The target, a bacterial DUF3788 domain-containing protein, had this sequence: MEIRLLSEENVYPTNEVLEIILGESYVVFNEFIEIITNKNIGLGVEWRYYKDGKSWLCKVSLKKKTFFWLSVWDGYFKIGFYFAEKNSSEIENLDIANTIKEDFKVSKKIGKLIPLAISMNRKEQITDVLKIIEYKKNLK

The starting design, a minibinder of 79 residues, had this one: SETPAERRIKEAIIKALIKQVADLLDELEDKGLSEKEKEKIARKIYRILKEIAKVAKGNLEIDQAVEQIKDMVEELLDQ

Here is the predicted structure of the unmutated complex.
Amino acid sequence: MEIRLLSEENVYPTNEVLEIILGESYVVFNEFIEIITNKNIGLGVEWRYYKDGKSWLCKVSLKKKTFFWLSVWDGYFKIGFYFAEKNSSEIENLDIANTIKEDFKVSKKIGKLIPLAISMNRKEQITDVLKIIEYKKNLK
Amino acid sequence: SETPAERRIKEAIIKALIKQVADLLDELEDKGLSEKEKEKIARKIYRILKEIAKVAKGNLEIDQAVEQIKDMVEELLDQ
Repeated sequence: MEIRLLSEENVYPTNEVLEIILGESYVVFNEFIEIITNKNIGLGVEWRYYKDGKSWLCKVSLKKKTFFWLSVWDGYFKIGFYFAEKNSSEIENLDIANTIKEDFKVSKKIGKLIPLAISMNRKEQITDVLKIIEYKKNLK
Repeated sequence: SETPAERRIKEAIIKALIKQVADLLDELEDKGLSEKEKEKIARKIYRILKEIAKVAKGNLEIDQAVEQIKDMVEELLDQ
């Protein structure tokens, strides 16, 4: 049974805390954050404690547009996008891993939103997430 | 600690409220709405989102969906 971590409101997810929890995946996390916050992509990151989920999550956005939330698990981090149903068919056309596409096809809708989740623990996965970020950035 | 029946009732209420929000988002996306009409629809959406948050207390996925929907409404109001 896998459990989402960072459950204590008074334990802020500092780099030291994240390194302990993520272990070998911390280098992947750190590289990912550096890439998405770089001037070329320019996403903002904000850690928030969500009392209903009892967890610190990182909200990633640009201006008023939320791109995804990032959650921390034992040895990996998870990225969760929400796409409007009308925009979901183009996900199949992205040059990303088939496992992501297959998981998205069976993802349970919440109203008109379809969650797209990726569990991250290897550097080569960053490229797929960047393609998904670019797709969402170009949605009207 | 909720009973299974209480949980099913809450899930049904949340599903119904989410459907109302989805229908209002379709209306808000219609071209030809005045700013006053957009604001009226948006207020209805925000009111229902508050109800969803109350009933769905403790459900992170629904909290995230609510937050995403608020962003969508703000984008549509800016158009």

A structure prediction model supplied every structure and judged every mutation described here, so nothing was measured.

The binder's third helix lay across the target's strands. Binder L60 rested against target Y50, G53 and L57, binder Q64 met the rings of target W69 and Y82, and binder E67 formed salt bridges with target R48 and K59. Further along, binder Q68, I69 and M72 gathered around target L113. The first helix ran beside the target loop that carries I110, G111 and K112.

The first design, A22->I, was far less likely to bind, by the model. The small alanine in the first helix had touched target K112, and with isoleucine there the binder could not be placed reliably. A branched, greasy side chain may have been a poor match for this loop. The start remained the working design.

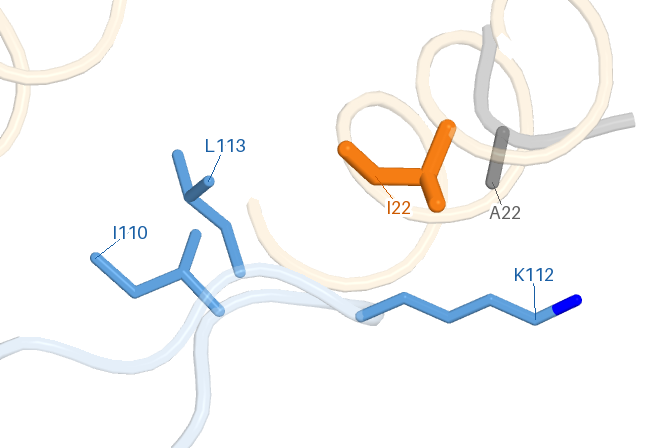
A22->I near target I110, K112 and L113, with the old side chain in gray, the new one in orange and target residues in blue. Dashes in these pictures mark polar contacts in a single prediction; some don't hold up in repeat predictions, and the text doesn't count them.

With E61->L, predicted affinity fell. The glutamate, near the beginning of the third helix, had leaned against target I110. Leucine might seem a natural partner for isoleucine, but no dependable complex emerged, so the contacts left the loss unexplained.

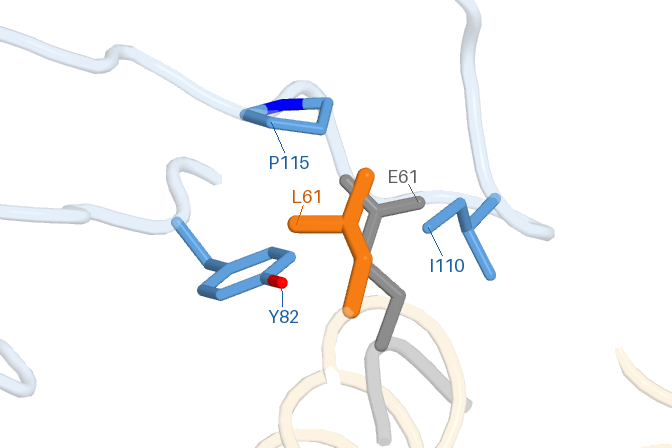
E61->L beside target Y82, I110 and P115.

E75->R left predicted affinity about where it was and was not kept. The glutamate, late in the third helix, had only grazed target K65. Arginine lay against that lysine and hydrogen-bonded to the backbone of target K140, but it also brought positive charges together, and binder A65 lost touch with target I110. The gains and costs may have cancelled.

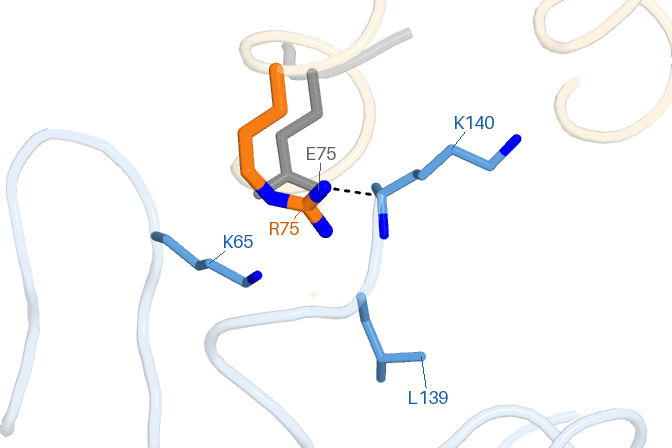
E75->R with target K65, L139 and K140.

The pair E35->Q + Q64->P lowered the predicted chance of binding. Binder E35, in the second helix, had no lasting contact with the target, whereas Q64 had touched target W69 and Y82 and hydrogen-bonded to the latter. The new design's position was uncertain. Proline inside a helix breaks its backbone hydrogen bonding, which made it the likelier culprit, although neither mutation was tested alone.

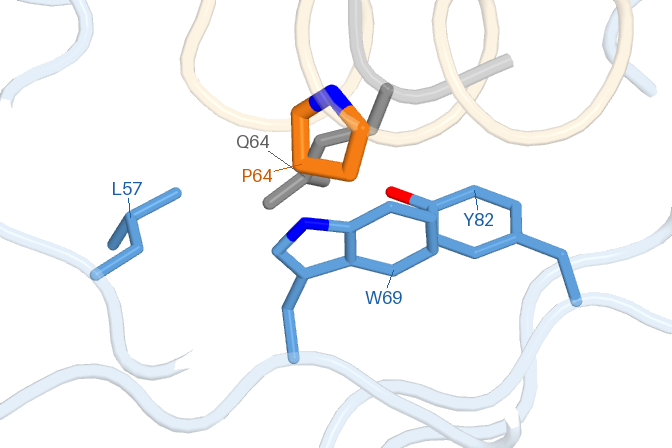
Q64->P among target L57, W69 and Y82.

Next came N59->Y + D71->T, and predicted affinity dropped steeply. Binder N59, in the loop before the third helix, had brushed target D52, and binder D71 had hydrogen-bonded to target T66. The model settled on no clear arrangement for the mutant. A bulky ring in the loop, a threonine poorly suited to a helix, or both could have been responsible.

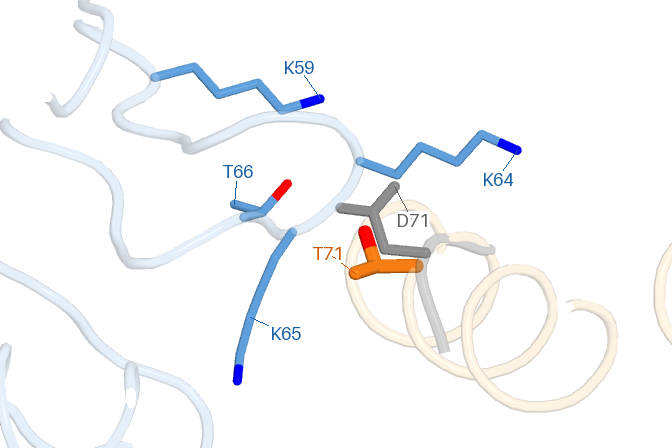
D71->T, laid onto the earlier design's pose, with target K59, K64, K65 and T66.

D71->E made the design more likely to bind, by the model. Glutamate kept the hydrogen bond to target T66, added one to its backbone and lay against the residue. The extra methylene probably let the same charge reach a better position. Elsewhere, binder L25 met target K112 and binder Q68 met target W69, while binder D63 eased off target D52. This became the working design.

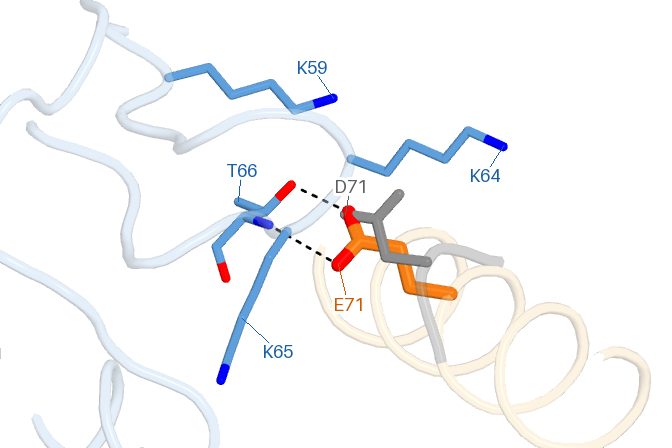
D71->E with target K59, K64, K65 and T66.

On that background, E29->F + Q68->Y cut predicted affinity sharply. Binder E29, in the first helix, had paired with target K86 at the start but had no stable partner in the working design. Q68 was much more involved, touching target W69, Y82 and L113 and hydrogen-bonding to K136. Tyrosine may have overfilled that space, but with paired mutations and no trustworthy structure, the cause stayed open.

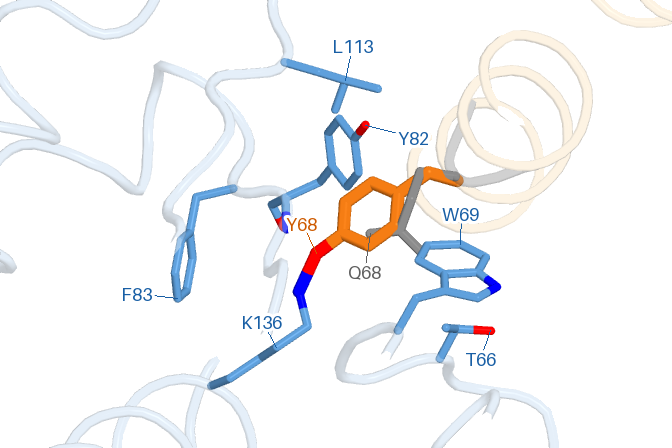
Q68->Y among target T66, W69, Y82, F83, L113 and K136.

A22->L was much less likely to bind, by the model. Where alanine had sat against target K112, leucine left the binder without a well-defined placement. Together with the isoleucine result, this suggested that hydrophobic bulk was unwelcome here, wherever the side chain branched.

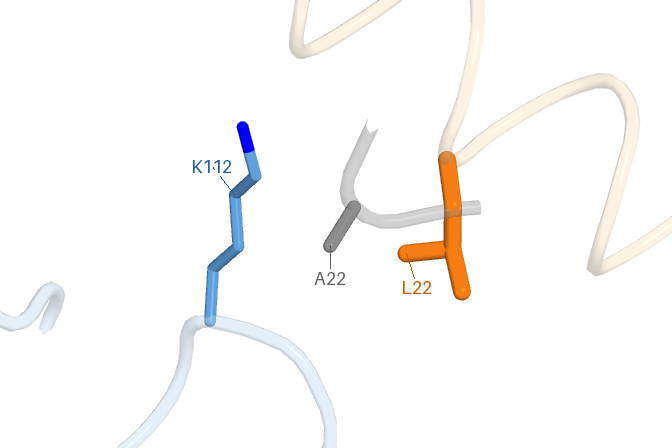
A22->L next to target K112.

After M72->L, predicted affinity went down. Methionine had reached from the third helix to target L113, whereas leucine held no consistent contact. Both are hydrophobic, so the difference plausibly lay in methionine's longer, more flexible chain.

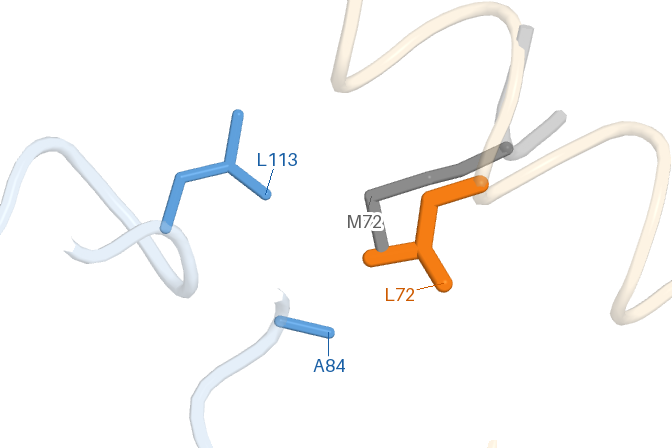
M72->L near target A84 and L113.

Q68->W brought a large fall in predicted affinity. Glutamine had fitted among target W69, Y82 and L113 while bonding to K136, and with tryptophan the model found no convincing complex. Because this mutation came alone, it strengthened the inference that a big ring did not fit there.

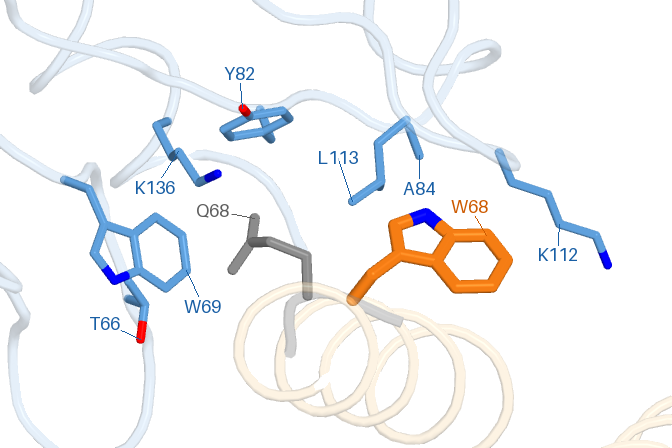
Q68->W with target T66, W69, Y82, A84, K112, L113 and K136.

With A22->D, predicted affinity rose. Alanine had touched only target K112, while aspartate touched G111 as well and hydrogen-bonded to the K112 backbone. Loops often expose backbone NH groups, and a short carboxylate can accept a bond from them, which isoleucine and leucine cannot. That may be why this larger residue suited the spot when they did not. D22 joined E71 in the working design.

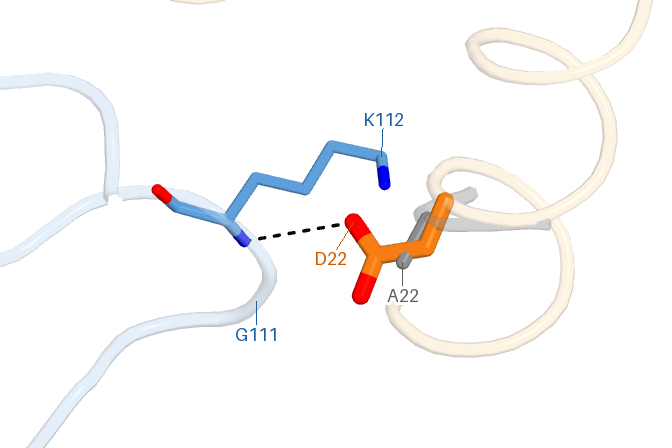
A22->D beside target G111 and K112.

Q68->I raised the modelled likelihood of binding and was carried forward. In the working design, glutamine had hydrogen-bonded to target K136 and the backbone of T66. Isoleucine gave up those bonds and nestled among target T66, W69, Y82 and L113. The gain came even though binder D22 lost its backbone bond to target K112 and binder L25 lost contact with that lysine. A compact hydrophobic side chain apparently suited this largely nonpolar patch better than an amide did.

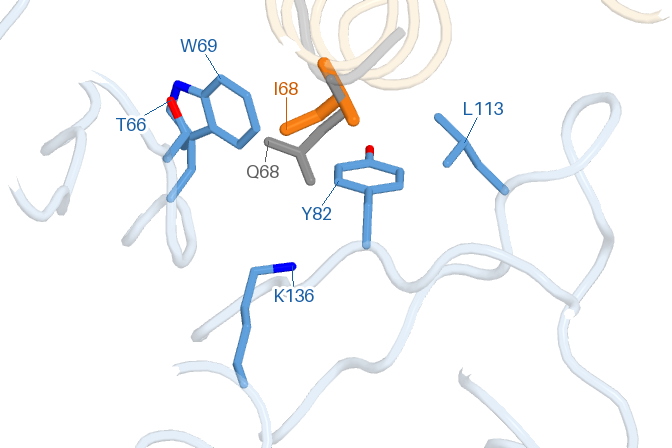
Q68->I among target T66, W69, Y82, L113 and K136.

At the same position, I68->R made binding far less likely, by the model. Of isoleucine's target partners, arginine kept only L113, and its positive charge sat close to target K136. Binder D22 and L25 recovered their lost interactions with target K112, but poorer packing and charge repulsion seemed to outweigh that. Isoleucine stayed.

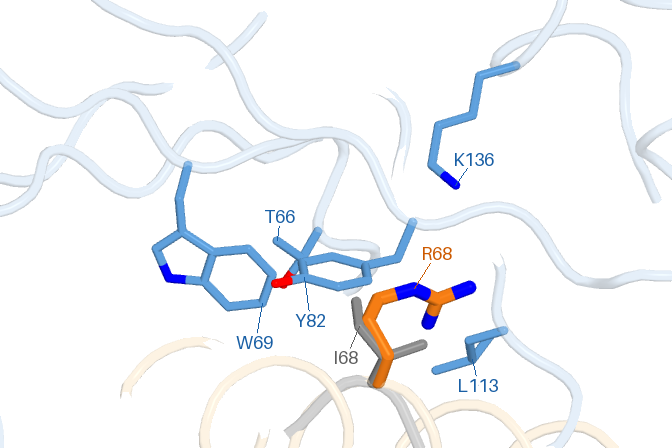
I68->R among target T66, W69, Y82, L113 and K136.

For I18->L + D63->A, predicted affinity went up. In the first helix, I18 had by then been touching only target I110, and leucine reached G111 too. In the third, alanine kept the contact with target D52 without holding a negative charge beside it. Binder D22 also regained its bond to the backbone of target K112. A closer fit to the loop or relief of repulsion could each have helped, and both mutations entered the working design.

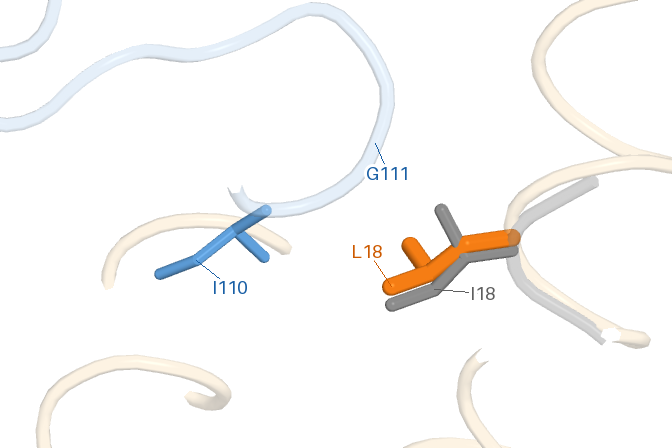
I18->L beside target I110 and G111.

E61->P made little difference to predicted affinity and was not adopted. Proline lost glutamate's contact with target I110 but preserved the hydrogen bond from the binder's backbone to target Y82. A helix often tolerates proline in its first turn, which may have applied here. The carboxylate thus looked dispensable, at least on this background, so charge loss alone was a weak explanation for the earlier leucine result.

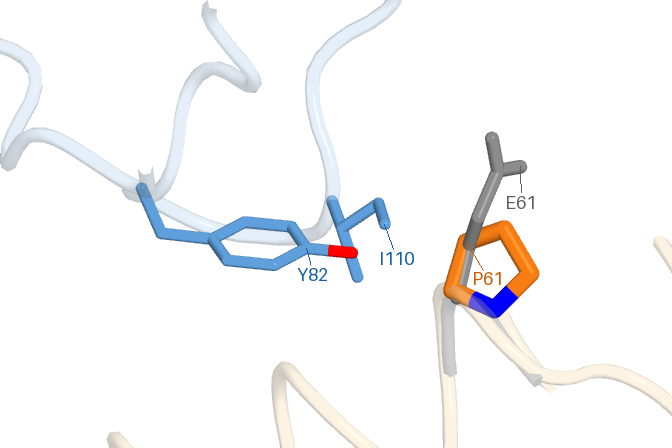
E61->P near target Y82 and I110.

The Q64->L design was about as likely to bind as the working design, by the model. Leucine stayed against target W69 and Y82, lost the hydrogen bond to Y82 and reached target Y50. Binder L60 also picked up target R4, and binder A65 met target Y82. Broader packing may have paid for the missing bond. Glutamine was retained.

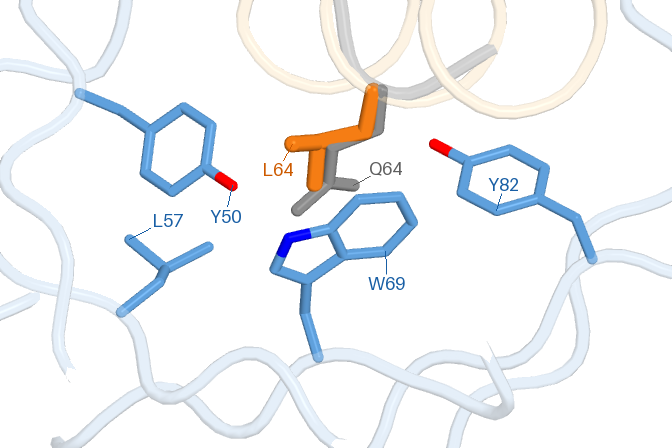
Q64->L with target Y50, L57, W69 and Y82.

L18->K reduced predicted affinity. Lysine still touched target I110 but no longer G111, and a flexible, charged side chain was presumably a poorer cover than leucine for this nonpolar stretch of loop.

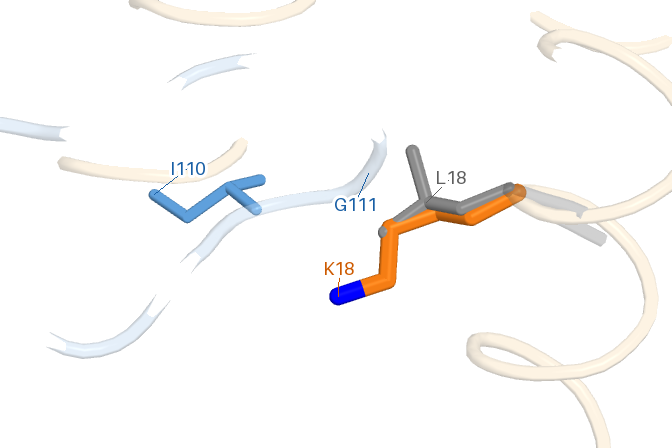
L18->K beside target I110 and G111.

The best design overall carried I18->L + A22->D + D63->A + Q68->I + D71->E, and the model judged it far more likely to bind than the start. Its sequence was: SETPAERRIKEAIIKALLKQVDDLLDELEDKGLSEKEKEKIARKIYRILKEIAKVAKGNLEIAQAVEIIKEMVEELLDQ

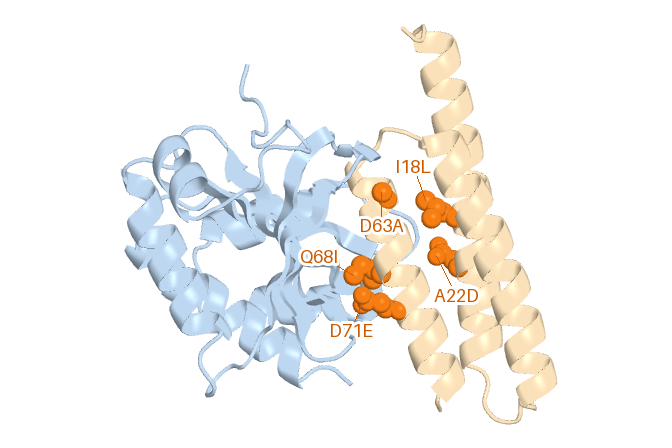
The whole final complex, with the target in pale blue, the binder in pale orange and the side chains that differ from the start as orange spheres.

Against this target, the predictions favored a third helix with a snug, largely nonpolar contact surface and well-placed acids. Binder L60 covered target Y50, G53 and L57, position 64 accepted glutamine or leucine against target W69 and Y82, and position 68 did best with isoleucine among target T66, W69, Y82 and L113. Binder E67, never varied, paired with target R48 and K59, and glutamate at 71 had the reach to bond with the backbone of target T66. On the first helix, the model favored aspartate at 22 for the backbone of target K112, alongside the salt bridge from binder D26 to that lysine. Leucine at 18, over target I110 and G111, and alanine at 63, beside target D52, were favored as a pair.

The predictions argued against hydrophobic bulk at binder position 22, a large ring or positive charge at 68, lysine at 18, and leucine at 61 or 72. Proline at 64 and threonine at 71 were also suspect, though each was seen only with another mutation.